The target was the bacterial peptide methionine sulfoxide reductase MsrB.

Target sequence: MTKKPKTLEEWQAQLTPEQFAVCRMQGTEHPFSGKYFKVPENPGVYHCVACDNPLFETATQFEAGCGWPSFYQPIRPDAVEEREDFSHHMHRIEVVCSECQSHLGHVFPDGPPPTGLRYCINSVALKLIETEKK

Starting design, an 80-residue minibinder: GYYEYNLSEEQEEFGENIFKEVVEEYKELVEELLEEESYYDLYHLLYSQYVMRVRKNPSVDEEEEKQYRLFLHDLIEKYL

Predicted starting complex, target first:
Amino acid sequence: MTKKPKTLEEWQAQLTPEQFAVCRMQGTEHPFSGKYFKVPENPGVYHCVACDNPLFETATQFEAGCGWPSFYQPIRPDAVEEREDFSHHMHRIEVVCSECQSHLGHVFPDGPPPTGLRYCINSVALKLIETEKK
Amino acid sequence: GYYEYNLSEEQEEFGENIFKEVVEEYKELVEELLEEESYYDLYHLLYSQYVMRVRKNPSVDEEEEKQYRLFLHDLIEKYL
């Protein structure tokens, strides 16, 4: 559901400094500094830390070795949006949350089967909601 | 390292040689990204080029490629 866009001040009040820097200001966490760069033991769904939109399942997470959590597809095709990024003499595809437009990371064509894609996402932009076992 | 991998000494040497080739081929861009402290971009450049070269080796199957990807973590950390 679409809400009235929050102001940067409202986001800054809601998010930690690190979350704000990544999600709203397109910063990047240092490699291996986030909590999700390894595949977790328990299954679950990663949500957007800013707006709680479900983004990636742990089932699609793989160990890329690059220092950021990596997925071969989003939980649904419309959970994220893709934008061209030409910075640093590189052509890359930025990935943002479809609900709140928070910066998440980038997608690369060097991923594993079945998609061949690597969604490389900042841990700071994610919140893991583990599947409860009964 | 942060990842566990299972490679022989010969496989580690192969992976190291691939990594060195990538760094040398992209030396100017690597130096620029280091100077700018653009570590996210640097890691993705090195990862993408390394993985593509490892995949070109027909004797490397999907499971071995996974081990080489995990090994890359140590290679990048040692380089940085």

All structures and binding effects described here were predicted by computer, not measured in a laboratory.

## Tyr39 to Phe

The first variant removed the hydroxyl from Tyr39, in the binder's second helix, which only grazed the target's His30 and Trp68. It ranked about level with the starting design, which remained the template for further changes. The variant could not be placed reliably on the target, but the hydroxyl seemed to matter little.

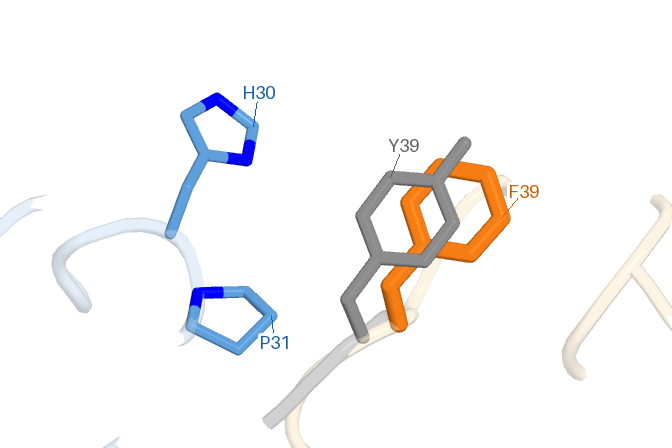
Tyr39 to Phe near target His30 and Pro31, with the old side chain in gray, the new one in orange and target residues in blue. The close-ups each come from a single predicted structure, whose polar contacts are dashed; the text goes by what most predictions agree on, which may be fewer bonds.

## Tyr47 to Lys

Further along helix 2, Tyr47 lay against the target's Ala64, Cys66, Asp110 and Arg118. With lysine there, the design scored below the template. No dependable binding geometry emerged, though a positive charge beside Arg118 may have been unfavorable.

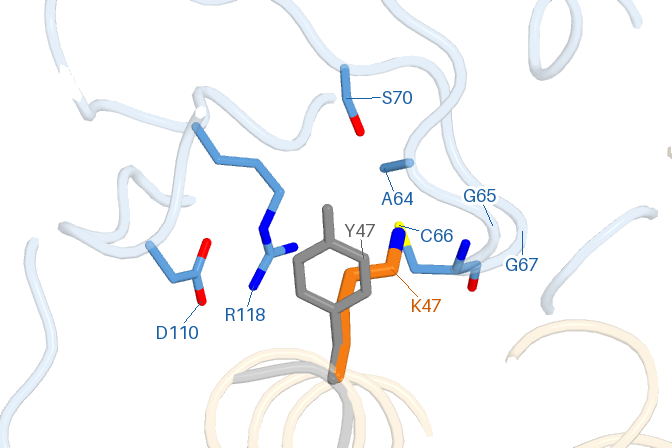
Tyr47 to Lys, laid onto the template's pose, near target Ala64, Cys66, Asp110 and Arg118.

## Leu72 to Arg

Leu72, in the binder's third helix, had no consistent contact with the target. Changing it to arginine was expected to hurt. The modelled complex was uncertain, and the contacts did not explain the loss.

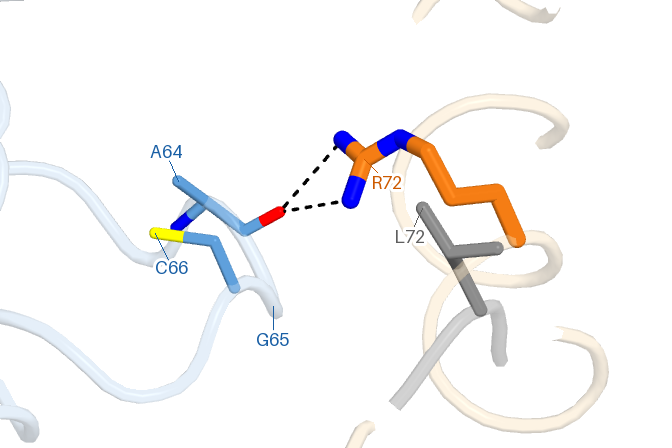
Leu72 to Arg, with target Ala64, Gly65 and Cys66.

## Ser38 to Thr

In the loop before helix 2, Ser38 just brushed the target's His88. Threonine, which adds a methyl group, left the ranking about where it was. Its placement was too uncertain to tell whether that methyl reached the target.

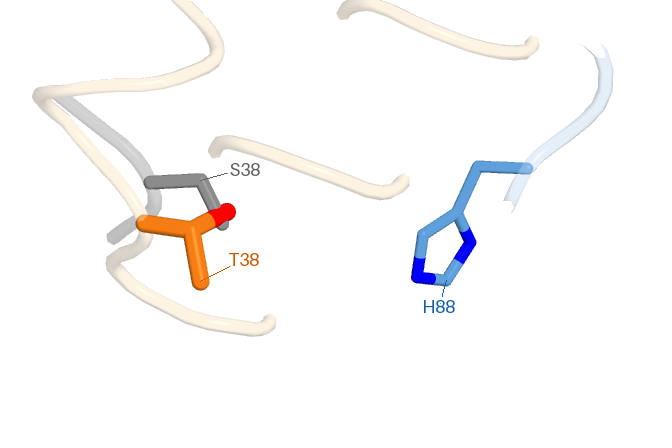
Ser38 to Thr beside target His88.

## His73 to Val

His73, in helix 3, rested on the target's Phe32. The valine variant scored about the same as the template and was set aside. Valine touched target Phe32 and Gly65, while binder Glu32 and Asp41 picked up target His89 and Met90, respectively. Extra contacts did not guarantee a better design.

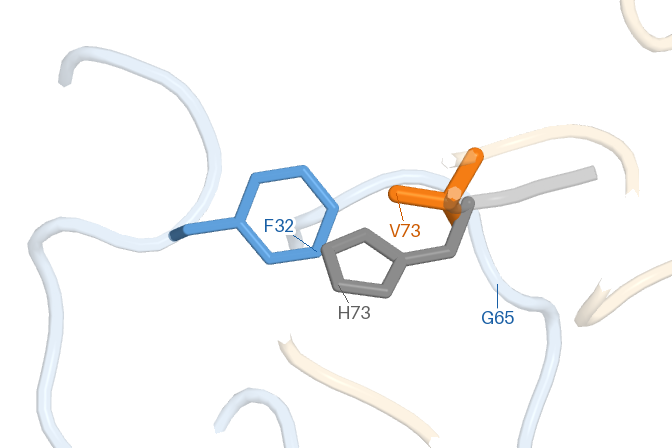
His73 to Val beside target Phe32 and Gly65.

## Tyr2 to Gln, Tyr40 to Lys and Glu77 to Asp

Tyr2, in the binder's opening loop, lay on target Phe32 and Phe37 and made a backbone hydrogen bond to Lys38. Tyr40, in helix 2, nestled against target Thr28, Trp68 and His106, hydrogen bonding to the last. Glu77, in helix 3, made no lasting contact.

Together, the changes ranked lower than the template, and the binder had no well-defined position. Losing aromatic packing was a plausible cause, but no single change could be blamed.

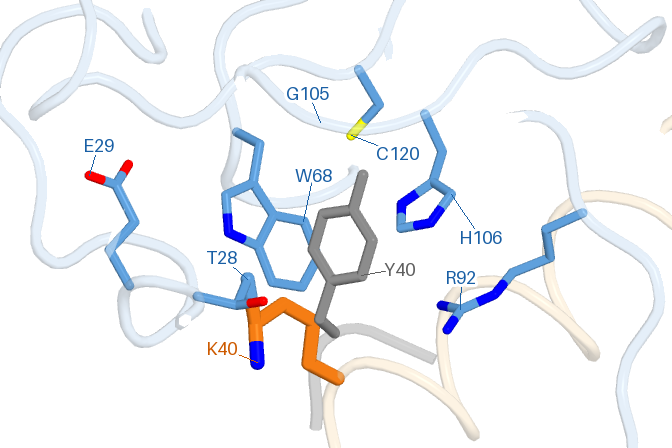
Tyr40 to Lys among target residues including Thr28, Trp68, Arg92 and His106.

## His73 to Met

This variant put a flexible methionine where binder His73 met target Phe32. It was expected neither to help nor to hurt. Methionine kept the contact, as valine had, suggesting that Phe32 did not need a ring as its partner.

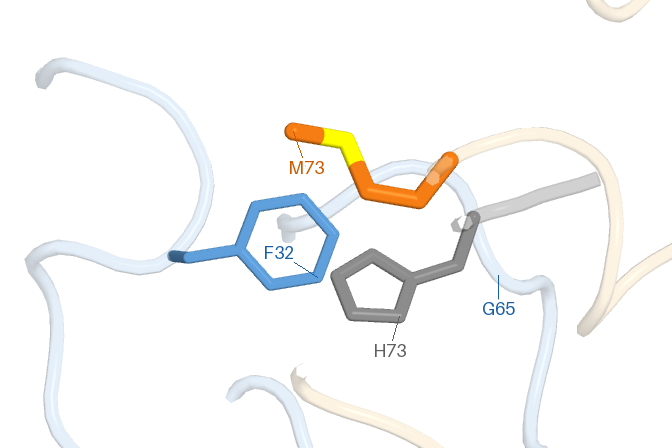
His73 to Met near target Phe32 and Gly65.

## Arg55 to Leu

From helix 2, Arg55 hydrogen bonded to the backbone of target Asp110 and Gly111. Leucine scored roughly even with the template. It packed against Asp110, as did binder Val51, and binder Arg69 bonded to that residue's backbone, close to the like charge of target Arg118. Meanwhile, binder Tyr40 and His44 lost hydrogen bonds to target His106 and Arg118, so gains and losses may have cancelled.

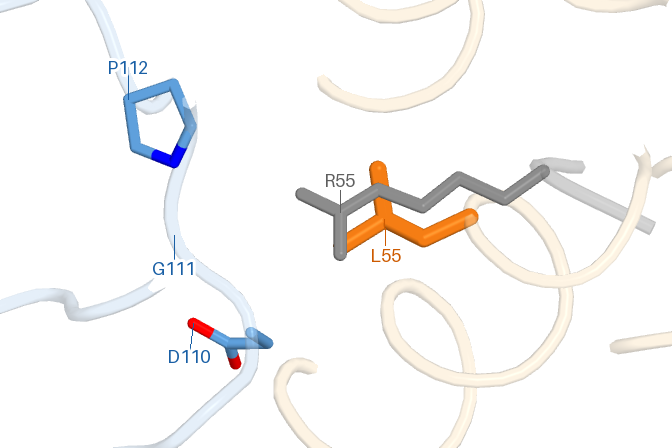
Arg55 to Leu beside target Asp110, Gly111 and Pro112.

## Ser48 to Arg

Ser48, also in helix 2, made a hydrogen bond to target Asp110. The much longer arginine ranked neither higher nor lower, leaving the starting design as the template. A salt bridge to Asp110 was conceivable, but there was no trustworthy structure to support one.

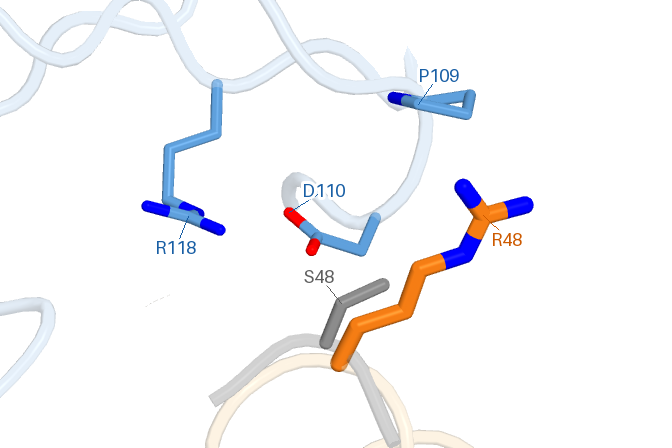
Ser48 to Arg near target Pro109, Asp110 and Arg118.

## His44 to Asn

His44, in helix 2, sat against target Phe108 and Cys120 and hydrogen bonded to Arg118. The asparagine variant scored far above the starting design and became the template.

Asn44 kept the Phe108 contact and the bond to Arg118. Binder Tyr40 now reached target Cys120, while binder Tyr47 left target Cys66. The smaller amide probably preserved the useful polar interaction while giving Tyr40 room to settle.

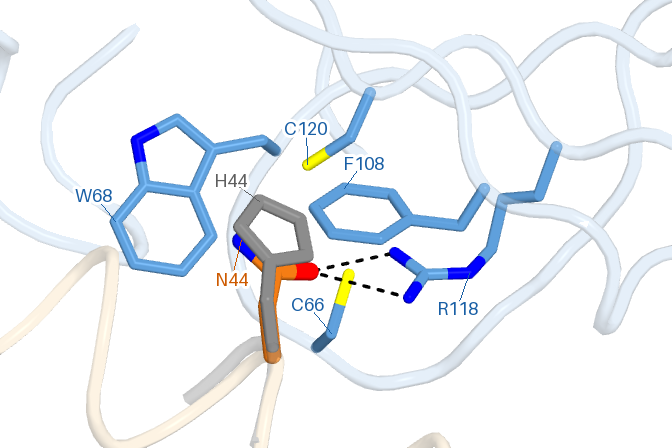
His44 to Asn among target Cys66, Trp68, Phe108, Arg118 and Cys120.

## Tyr2 to Trp

On the new template, tryptophan replaced the binder tyrosine that touched target Phe32 and Phe37 and bonded to Lys38. The ranking hardly moved. Trp2 kept all of these contacts, although binder Arg69 lost a hydrogen bond to the backbone of target Glu63. Either aromatic side chain apparently suited this hydrophobic patch, and tyrosine stayed.

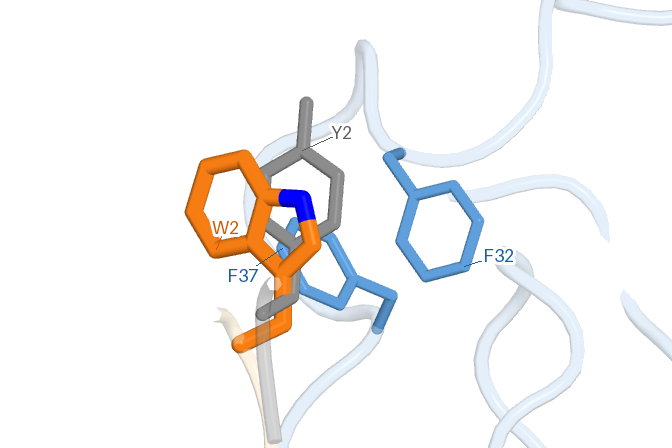
Tyr2 to Trp beside target Phe32 and Phe37.

## Tyr47 to Phe

Binder Tyr47 now touched target Ala64, Asp110 and Arg118. Without its hydroxyl, the design scored on a par with the template and was not kept. Phenylalanine had the same partners, implying that the hydroxyl contributed little. Elsewhere, binder Tyr3 stopped packing against target Phe37, and binder Arg69 lost its bond to target Glu63.

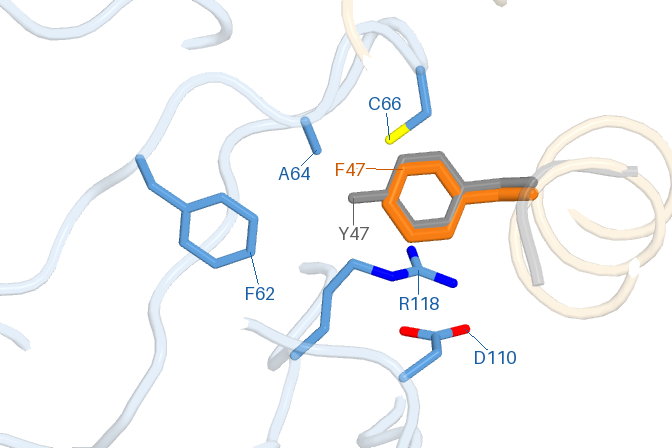
Tyr47 to Phe near target residues including Ala64, Asp110 and Arg118.

## Arg55 to Ala and Arg69 to Glu

Both binder arginines donated hydrogen bonds to the target's backbone: Arg55 at Asp110 and Gly111, and Arg69, from helix 3, at Glu63. Replacing the pair was expected to hurt badly, and no convincing complex formed in the model.

Glutamate may have been repelled by the target's acidic Glu63 and Asp110. The earlier tolerance of leucine at 55 fitted that idea, but neither of these changes was tested alone.

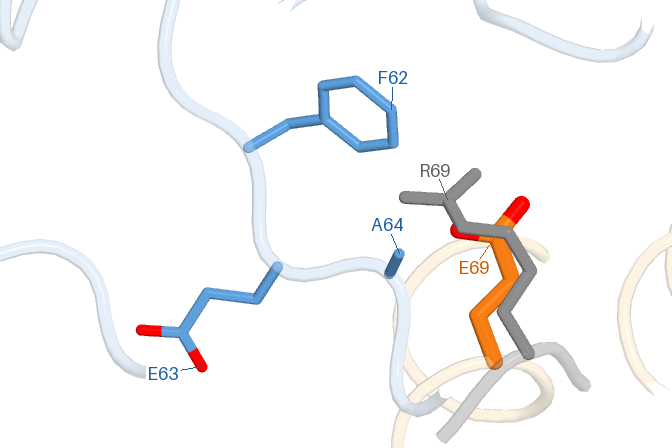
Arg69 to Glu near target Phe62, Glu63 and Ala64.

## Tyr47 to Gln

Here a neutral amide replaced the binder ring lying against target Ala64, Asp110 and Arg118. This variant ranked far higher and became the template, carrying Asn44 with it.

Gln47 hydrogen bonded to Arg118 and the backbone of Ala64. Binder Val51 gained contact with target Asp110, and binder Arg69 switched from the backbone of target Glu63 to that of Asp110, despite approaching Arg118. Binder Tyr3 lost its packing against target Phe37. Since lysine had ranked lower and phenylalanine level, this site seemed to favor an uncharged side chain able to both donate and accept hydrogen bonds at the right distance.

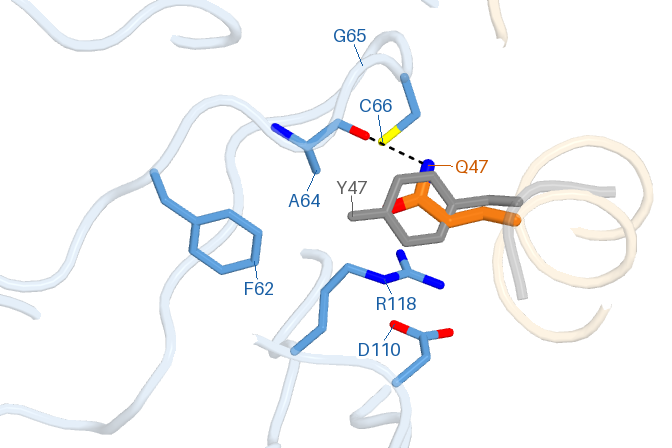
Tyr47 to Gln among target residues including Ala64, Asp110 and Arg118.

## Glu62 to Tyr, Leu70 to Phe and His73 to Gln

These changes ran along helix 3, where Glu62 touched target Pro113, Leu70 touched target Glu63 and His73 touched target Phe32. The combination scored above the template, and all three were carried forward.

Tyr62 covered target Pro112 and Pro113, Phe70 spanned target Glu63 and Gly65, and Gln73 stayed on Phe32. Binder Tyr3 gained packing and a hydrogen bond with Glu63 but left Phe32, among other shifts. Aromatic rings often sit well on prolines and the exposed backbone of glycine, which may explain the gain, though the credit could not be divided.

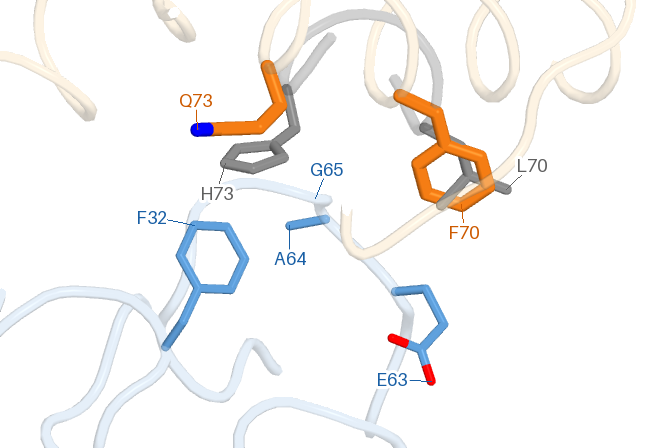
Leu70 to Phe and His73 to Gln, with target Phe32, Glu63, Ala64 and Gly65.

## Ser38 to Leu and Glu64 to Leu

The binder's loop residue Ser38 only skimmed target His88, while Glu64 in helix 3 had no regular partner on the target. Leucines at both positions were expected to help, and this variant became the template.

Leu38 packed against His88, which binder Asp41 no longer contacted. Binder Leu33 reached target Met90, and binder Arg69 touched target Ala64. Better hydrophobic cover of the His88 loop was a likely reason, although Leu64, still without a steady contact, could have contributed indirectly.

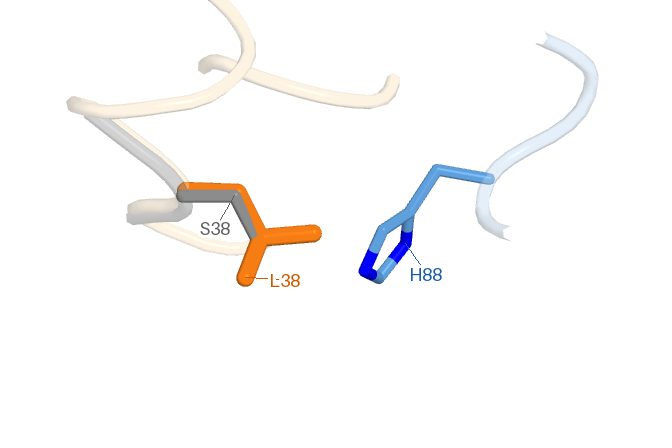
Ser38 to Leu beside target His88.

## Tyr40 to Ser, Tyr43 to Glu and Phe70 to Gln

Binder Tyr40 fitted against target Thr28, Trp68, His106 and Cys120, hydrogen bonding to the latter two. Its helix 2 neighbor Tyr43 lay on target Pro31 and Trp68, and binder Phe70 on target Glu63 and Gly65. With polar replacements for all three, the variant ranked far lower and had no reliable pose. Stripping away so much aromatic surface probably undermined the interface, though the cost of each change remained unknown.

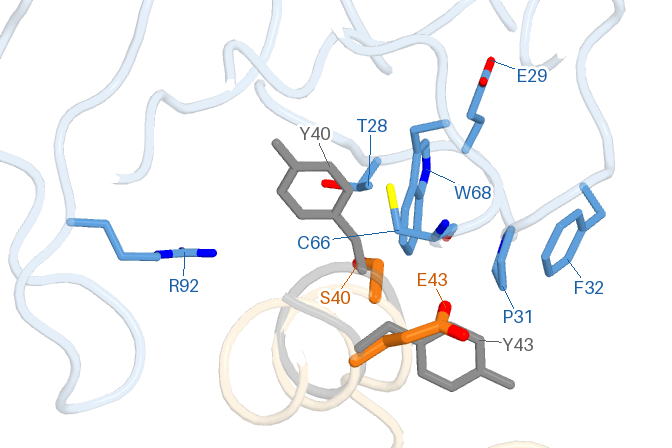
Tyr40 to Ser and Tyr43 to Glu near target residues including Thr28, Pro31 and Trp68.

## What MsrB wants from a binder

The best design was the last template, carrying Leu38, Asn44, Gln47, Tyr62, Leu64, Phe70 and Gln73. It scored far above the start, and its interface was predicted with confidence.

Final sequence: GYYEYNLSEEQEEFGENIFKEVVEEYKELVEELLEEELYYDLYNLLQSQYVMRVRKNPSVDYELEKQYRFFLQDLIEKYL

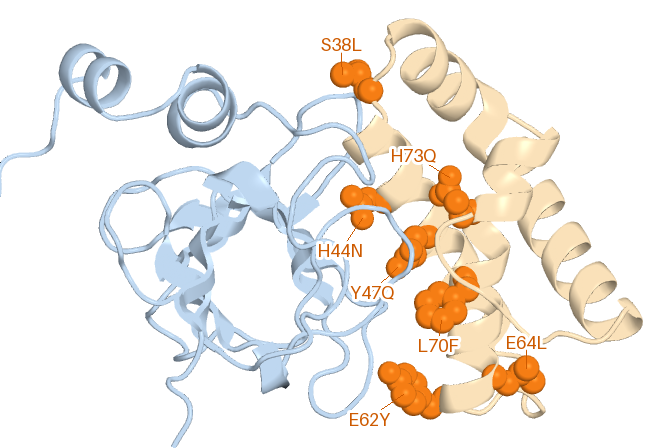
The final complex, with the target in pale blue, the binder in pale orange and side chains that differ from the start as orange spheres.

Most clearly, the predictions favored neutral amides at binder positions 44 and 47, both hydrogen bonding to target Arg118. Around them, they favored aromatic packing: Tyr40 and Tyr43 on target Trp68, tyrosine or tryptophan at 2 on target Phe32 and Phe37, Tyr62 on target Pro112 and Pro113, and Phe70 over target Glu63 and Gly65. Leucines at 33 and 38 covered target Met90 and His88. Support for these packing residues came mostly from grouped changes and modelled contacts.

Binder Arg55 and Arg69 engaged target Asp110 in the final model, although 55 had tolerated leucine, and position 73 accepted varied side chains. The predictions argued against lysine at 47, arginine at 72, replacing several interface rings with polar side chains, and removing both arginines while adding a negative charge near the target's acidic residues.